# Reading a minibinder interface, one mutant at a time

A tryptophan on a strand is the bulkiest residue of this site, a largely nonpolar patch on a carboxypeptidase regulatory-like domain-containing protein from Cyanophyceae. Every structure and binding outcome here is computed rather than measured.

Target: MTQVKFSGPITLSQQQLPPQSQGINGFVVYLSGNQIPTNQPDESKGNSQPVKTKIWIFSGKILSTGSPRWSLDKAQKHPRLIGWTVSDANGKFQVGLPSGEYTLLAEYGADLYLNKFLGDGSFASVQVINNQVTEVQLFNDENAAF

Starting minibinder: MSLEELFKKFEKLLESEEATKEEILKIAKEVLKKALKEKDYAMIQYIAMRLGRLLGGAEVELDYGKKAKAKATMPDGETYVIPFSPEDEEQ

Folding the sequences together gives this model.
Amino acid sequence: MTQVKFSGPITLSQQQLPPQSQGINGFVVYLSGNQIPTNQPDESKGNSQPVKTKIWIFSGKILSTGSPRWSLDKAQKHPRLIGWTVSDANGKFQVGLPSGEYTLLAEYGADLYLNKFLGDGSFASVQVINNQVTEVQLFNDENAAF
Amino acid sequence: MSLEELFKKFEKLLESEEATKEEILKIAKEVLKKALKEKDYAMIQYIAMRLGRLLGGAEVELDYGKKAKAKATMPDGETYVIPFSPEDEEQ
Repeated sequence: MTQVKFSGPITLSQQQLPPQSQGINGFVVYLSGNQIPTNQPDESKGNSQPVKTKIWIFSGKILSTGSPRWSLDKAQKHPRLIGWTVSDANGKFQVGLPSGEYTLLAEYGADLYLNKFLGDGSFASVQVINNQVTEVQLFNDENAAF
Repeated sequence: MSLEELFKKFEKLLESEEATKEEILKIAKEVLKKALKEKDYAMIQYIAMRLGRLLGGAEVELDYGKKAKAKATMPDGETYVIPFSPEDEEQ
């Protein structure tokens, strides 16, 4: 069992968590209801809710079973699990990583979730490039209509 | 030794079945010190995550104050502190 939690710096005069110069920034959102665009933006029937949860980080590509879900019991045993970070109340997260390929999945109950796949059946991965921040959106759309 | 060379050494030790936790922590401390000197905060966060996994799923908190340190809290509540302030006076 591996857990990694990052905490910000102590609040001092202008002491702040260092700006993310390389790694991943993103947000975690749960989508529900009808997500089909309308010409009445404020009258949308769909909802999006930011999610405060763990984002599990794996090195490289992770082959899926064809399901967007991966049980925590199995995922925590995976040899390429690096750790996780935590999103805030606005669903925002950031993590510093060396350049390379990573797979990120957000935790919902007893499962990790990502409903996006590559052509070889792997969960969609992201690339981190030297001196760049990769922007990522992690949606849980199991209860959404598109 | 460059940060890249230290990092590769750390990665090799993590993959070794013969390396002790003490050996890995010693190298991790060297990587953290050099990364802080070079302001490579992505590396510091990465090392913190790998240390959490090494120490049995501990939560790791980073403090970049005057005495920079990584504090790992084990699942049983025990804490382990790794100071990594660079030593400014060594040259």

The binder's third helix makes most of the starting contacts, including Tyr46 against target Ile82 and Pro98, and Met49 against target Phe6, Ile82 and Val95. Each mutant is compared with the baseline, the best design so far. Mutations always refer to the binder.

## 1. G56N+G57R

Neither loop glycine steadily touches the target. What happens when both gain side chains?

Prediction: Affinity is lower, and no reliable pose emerges. The loop may need glycine's flexibility or dislike the added bulk, but neither mutation is tested alone.

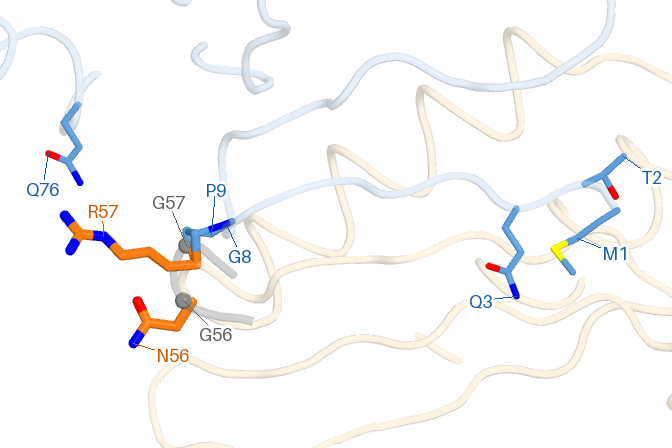
G56N+G57R near target Gly8, Pro9 and Gln76, with old side chains gray, new ones orange and target residues blue. Throughout, dashed lines are the polar contacts of just the one model drawn; only those that persist from model to model count as bonds in the text.

## 2. E61N

Glu61, on the first strand, has no lasting target contact. Does its charge matter?

Prediction: Affinity is about the same. Asn61 also stays clear, although the pose shifts and binder Met43 meets target Pro98.

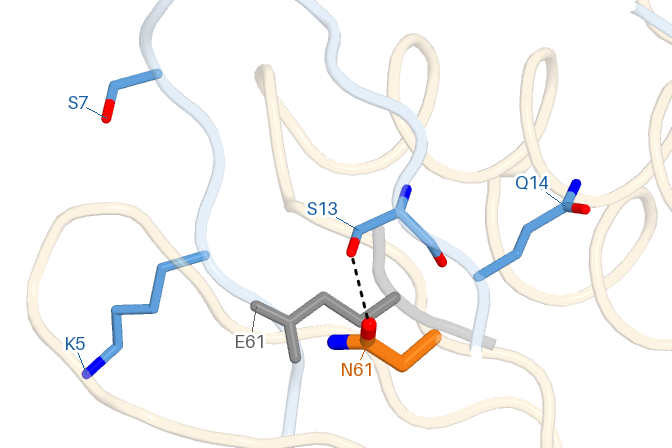
E61N near target Lys5 and Ser7.

## 3. F7Y

Phe7, in the first helix, grazes target Pro98. What does adding a hydroxyl do?

Prediction: The mutant is expected to be a stronger binder and becomes the baseline. In a shifted pose, Tyr7 rests against Pro98. Aromatic rings pair well with proline, and the closer fit probably helps.

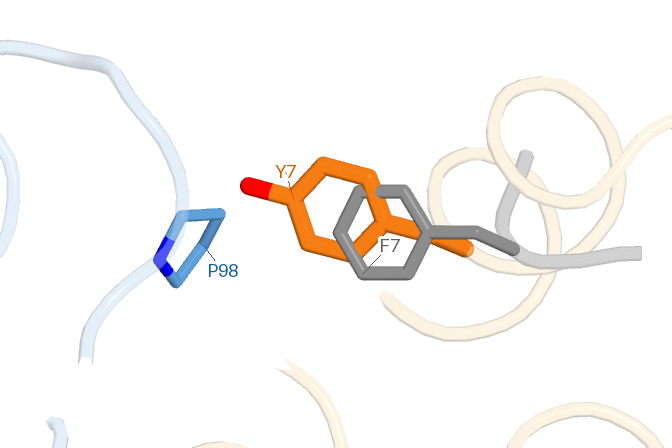
F7Y beside target Pro98.

## 4. G57D

Loop residue Gly57 makes no steady contact. How does a short acidic side chain fare?

Prediction: Affinity is higher, and G57D is carried forward. Asp57 hydrogen-bonds to target Gln76, whose amide suits a carboxylate partner. That bond likely explains the gain, and glycine is evidently dispensable here.

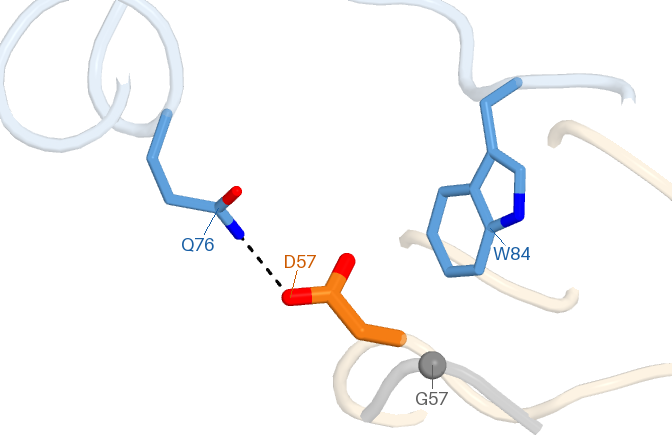
G57D with target Gln76 and Trp84.

## 5. K69F

Lys69, on the second strand, does not engage the target. Would an aromatic ring?

Prediction: Affinity is essentially unchanged. The pose moves, but Phe69 finds no partner for its hydrophobic surface.

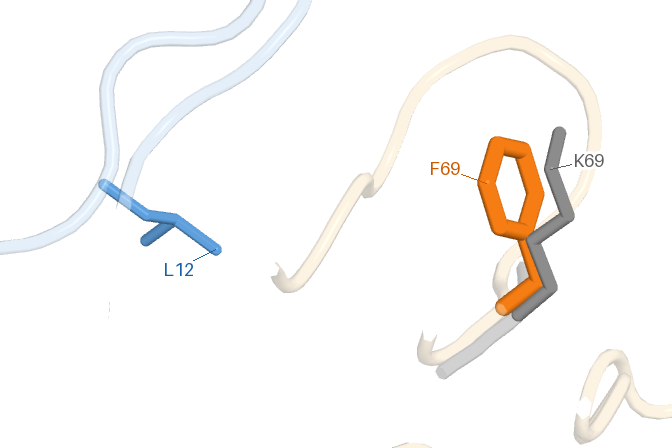
K69F near target Leu12.

## 6. I24L+P75K

Ile24 in the second helix and Pro75 in a loop both lack steady target contacts. What follows from changing them together?

Prediction: A stronger binder is expected, and both mutations join the baseline. Neither new residue touches the target, and binder Met49 loses target Gly83 as the pose shifts. The contacts do not explain the gain.

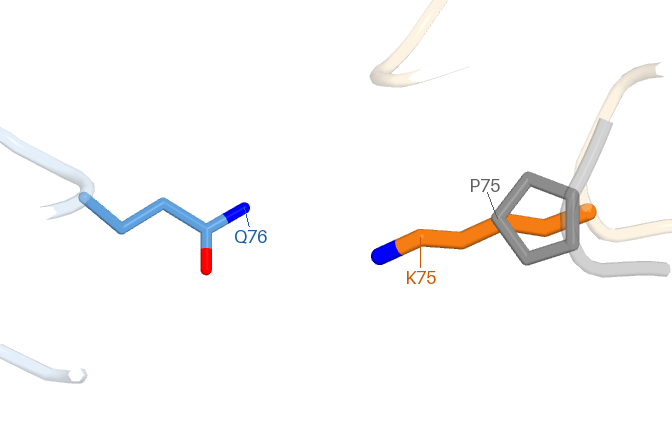
P75K near target Gln76.

## 7. K39N

Lys39 sits in a loop, clear of the target. Does a neutral amide change anything?

Prediction: Affinity holds level. Asn39 stays clear too, and a shift that brings binder Met49 against target Gly83 and Trp84 yields no evident benefit.

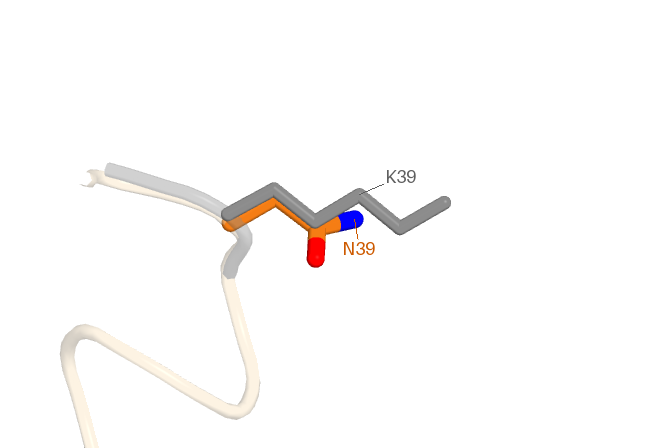
K39N, with no target residue close enough to draw.

## 8. E30K

Glu30, in the second helix, has no target partner. What does reversing its charge do?

Prediction: Affinity barely differs, so Glu30 stays. Lys30 finds no partner either, while binder Met49 regains target Gly83 in a shifted pose.

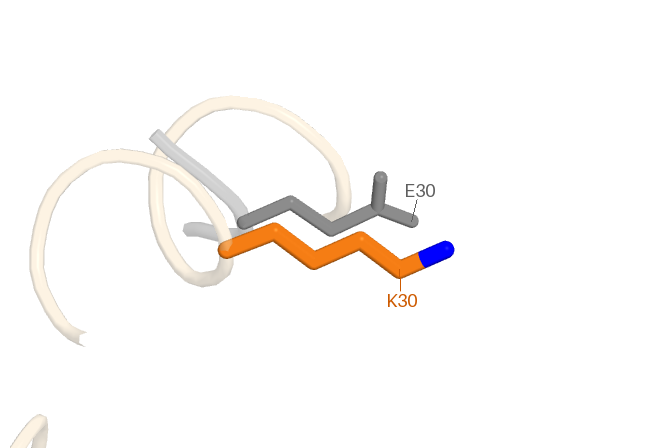
E30K, with no target residue within drawing range.

## 9. Q45N

Gln45, in the third helix, lies against target Leu12 and Gly96 and hydrogen-bonds to target Gln20 and the Gly96 backbone. What if it is one carbon shorter?

Prediction: Affinity is about the same. The pose adjusts and Asn45 keeps only the packing on Gly96, suggesting that those hydrogen bonds add little net benefit.

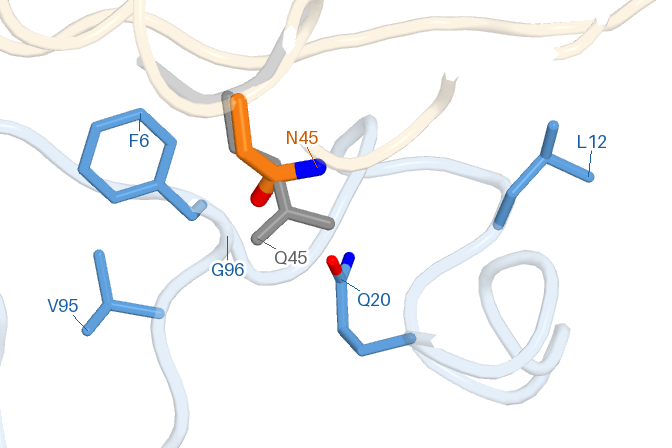
Q45N among target Leu12, Gln20 and Gly96.

## 10. R53Y+D57N+K71R

Arg53, in the third helix, hydrogen-bonds to the target's Gln76 backbone and lies along its Leu81, Ile82 and Gly83. Asp57 contacts target Gln76 and Trp84, while Lys71, on the second strand, touches target Val4 and Phe6. How does replacing all three turn out?

Prediction: Affinity is much lower. In the altered pose, Tyr53 keeps only Leu81, Asn57 just brushes target Pro9 and Trp84, and Arg71 loses contact. Losing the bonds to Gln76 is a plausible cause, though no single mutation can be blamed.

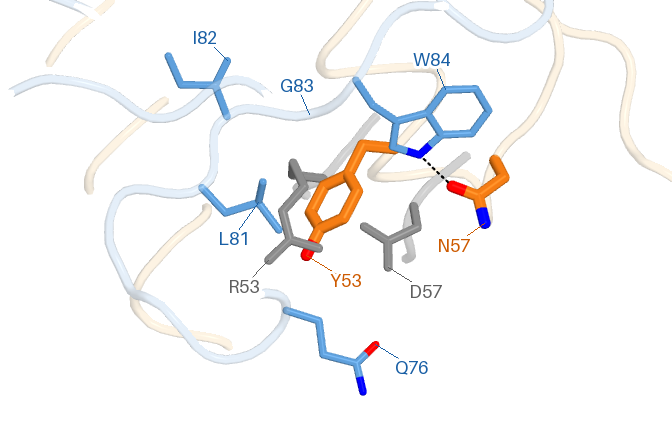
R53Y+D57N with target Gln76, Leu81, Ile82 and Trp84.

## 11. Y46N+L62V+K75I

Tyr46, in the third helix, covers target Ile82, Leu97 and Pro98. Leu62, on the first strand, skims target Ile10, and Lys75 has no steady partner. What does this combination do?

Prediction: The mutant is expected to be a weaker binder. The pose shifts, Asn46 keeps Leu97 and Pro98 but loses Ile82, and Val62 and Ile75 make no steady contact. A small amide probably covers this nonpolar patch poorly, though the other mutations may contribute.

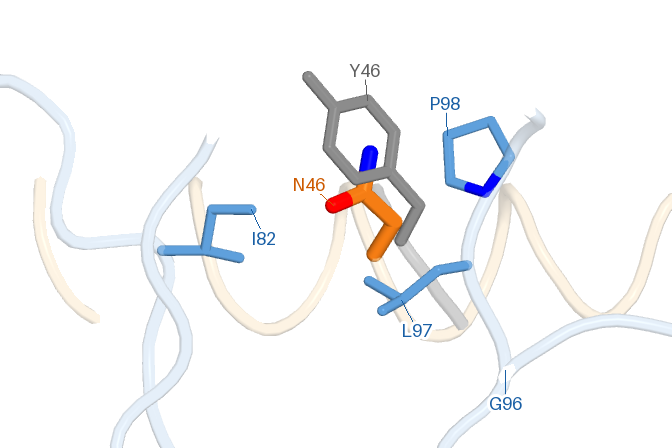
Y46N against target Ile82, Leu97 and Pro98.

## 12. E78D

Glu78, on the third strand, has no lasting target contact. Does its length matter?

Prediction: Affinity is little changed. Asp78 keeps the charge and remains unengaged despite a shift in pose.

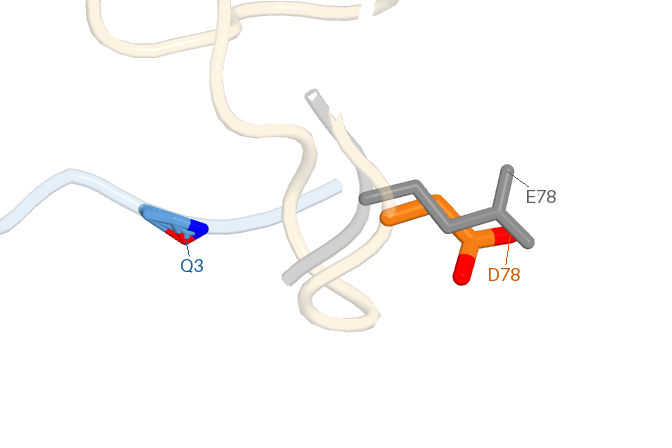
E78D near target Gln3.

## 13. R53I+V60I

Arg53 spans target Gln76 and Leu81 to Gly83, while Val60, on the first strand, barely reaches target Pro9 and Ile10. How do isoleucines compare?

Prediction: A far weaker binder is expected. Ile53 touches target Pro9 and Leu81 but cannot form arginine's hydrogen bond. The pose shifts, Ile60 makes a backbone hydrogen bond with target Phe6, and binder Glu59 and Glu61 meet target Ser7 and Lys5. These additions apparently cannot offset the loss of Arg53.

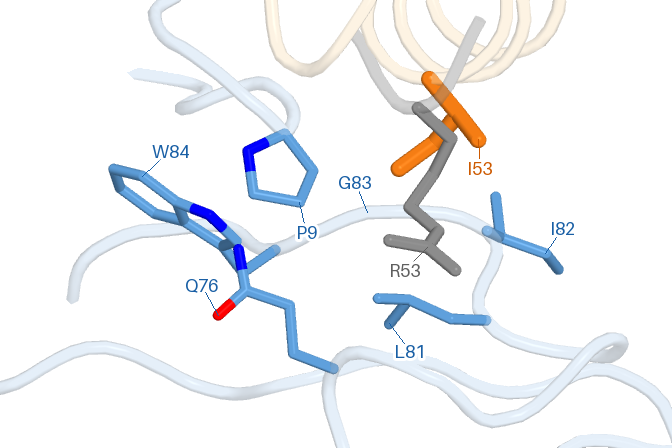
R53I with target Pro9, Gln76 and Leu81.

## 14. K75E

Lys75 holds no steady contact from its loop. What happens with the opposite charge?

Prediction: Affinity is lower. The pose moves, but Glu75 has no steady contact either. Longer-range electrostatics or loop shape may favor lysine over the other residues tried here, though the contacts cannot say.

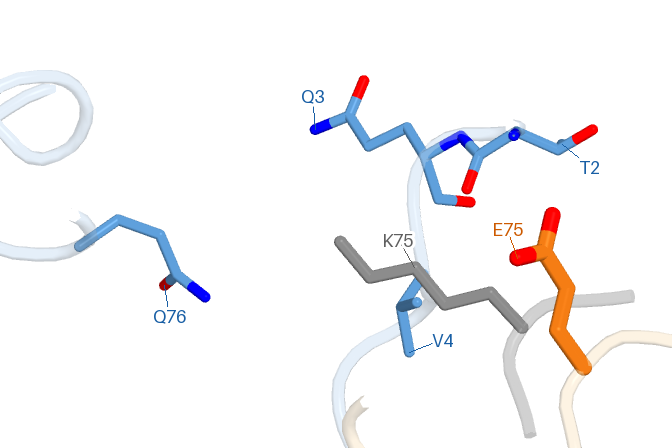
K75E near target Thr2, Gln3, Val4 and Gln76.

## 15. Y46W

Tyr46 sits on target Ile82, Leu97 and Pro98. How does a larger ring system fare?

Prediction: Affinity is far lower, and the complex has no dependable pose. Tryptophan may be too bulky. Together with the Asn46 mutant, this suggests a space that suits tyrosine's size.

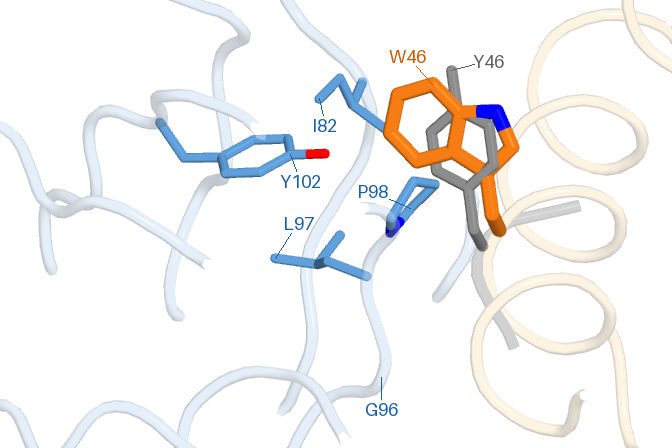
Y46W with target Ile82, Leu97 and Pro98.

## 16. R53F+E59D

Arg53 bonds to the target's Gln76 backbone, and Glu59, on the first strand, touches target Gly8. What do a ring and a shorter acid bring?

Prediction: This mutant is expected to be a much weaker binder. Neither new residue holds a contact, and binder Tyr46 loses target Ile82. Every Arg53 replacement has come with other mutations, but the shared outcome points to a need for arginine's reach and hydrogen bonding.

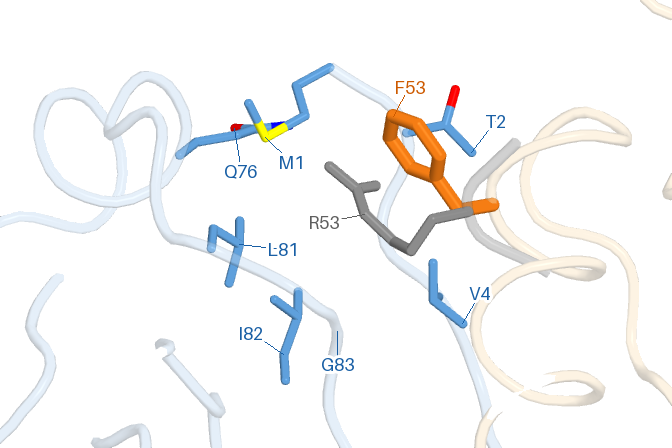
R53F near target Gln76, Leu81, Ile82 and Gly83.

## 17. E59H+Y64H

Glu59 touches target Gly8, and loop residue Tyr64 leans on target Leu17. What if both become histidine?

Prediction: Affinity is lower. In a shifted pose, His59 meets target Lys5 and His64 only grazes Leu17. The smaller, more polar ring may suit leucine less well, though either mutation could be responsible.

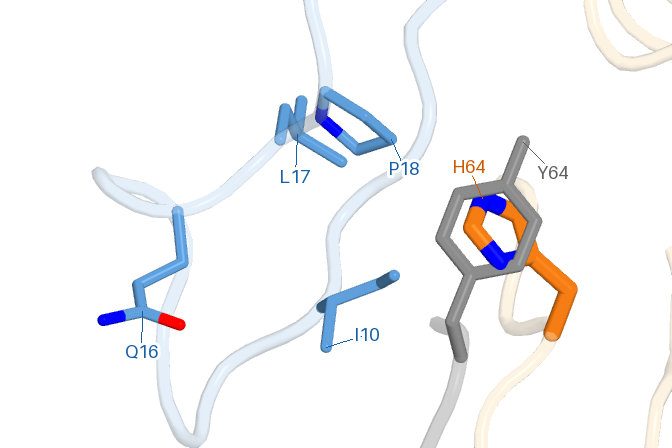
Y64H near target Leu17 and Pro18.

## 18. A28M+E30K+T73K

Ala28 and Glu30, in the second helix, do not engage the target. Thr73, on the second strand, hydrogen-bonds to the target's Phe6 backbone. What is the combined effect?

Prediction: Affinity is higher, and all three mutations are kept. None of the new residues holds a contact, but the pose shifts so that binder Arg50 hydrogen-bonds to the target's Leu81 backbone and binder Ala42 meets target Leu97. The gain may come from this reseating. E30K alone made little difference, and the other mutations are never isolated.

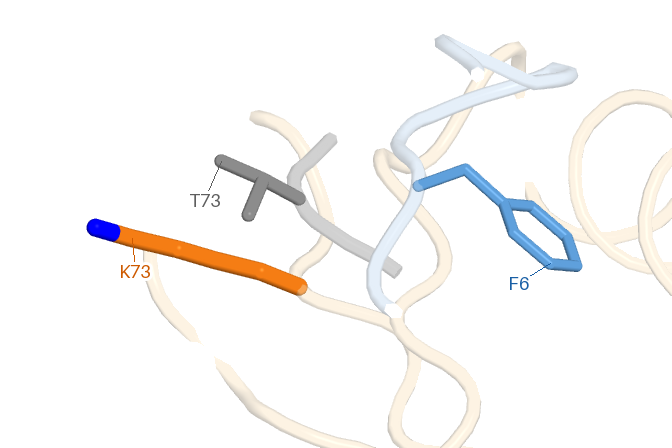
T73K near target Phe6.

## The best design

This last mutant is the overall best, with a confidently modelled interface and much higher predicted affinity than the start. It carries F7Y+I24L+A28M+E30K+G57D+T73K+P75K.

Final sequence: MSLEELYKKFEKLLESEEATKEELLKIMKKVLKKALKEKDYAMIQYIAMRLGRLLGDAEVELDYGKKAKAKAKMKDGETYVIPFSPEDEEQ

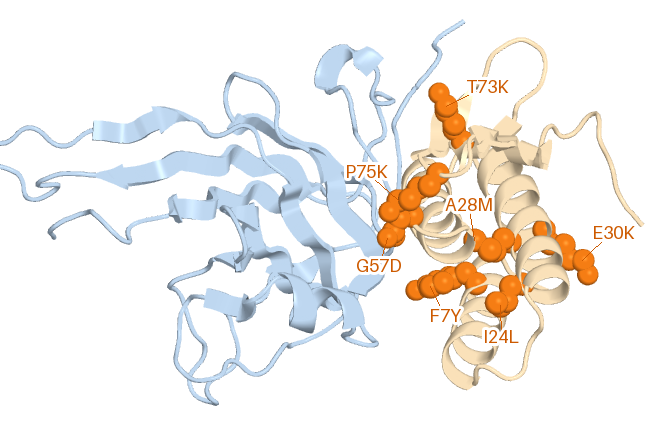
The final complex, with the target pale blue, the binder pale orange and side chains that differ from the start as orange spheres.

## What this target wants

The predictions favor a helix laid across the target's nonpolar patch. Binder Tyr46 covers target Ile82 and Pro98, Met49 meets target Ile57, Ile82 and Val95, and the small Ala42 and Ala48 sit against target Gly96 and Phe6, respectively. Of these, only position 46 is varied, and tyrosine fares best. Tyrosine is also favored at binder position 7, against target Pro98.

Beside the patch, the models favor polar side chains that reach hydrogen-bond partners: binder Arg53 and Arg50 to the backbones of target Gln76 and Leu81, and binder Asp57 to Gln76. Position 45 accepts either amide, and lysine is preferred at 75 for unclear reasons.

The predictions argue against tryptophan at 46, glutamate at 75 and, from combined mutants, aromatic or branched replacements for Arg53.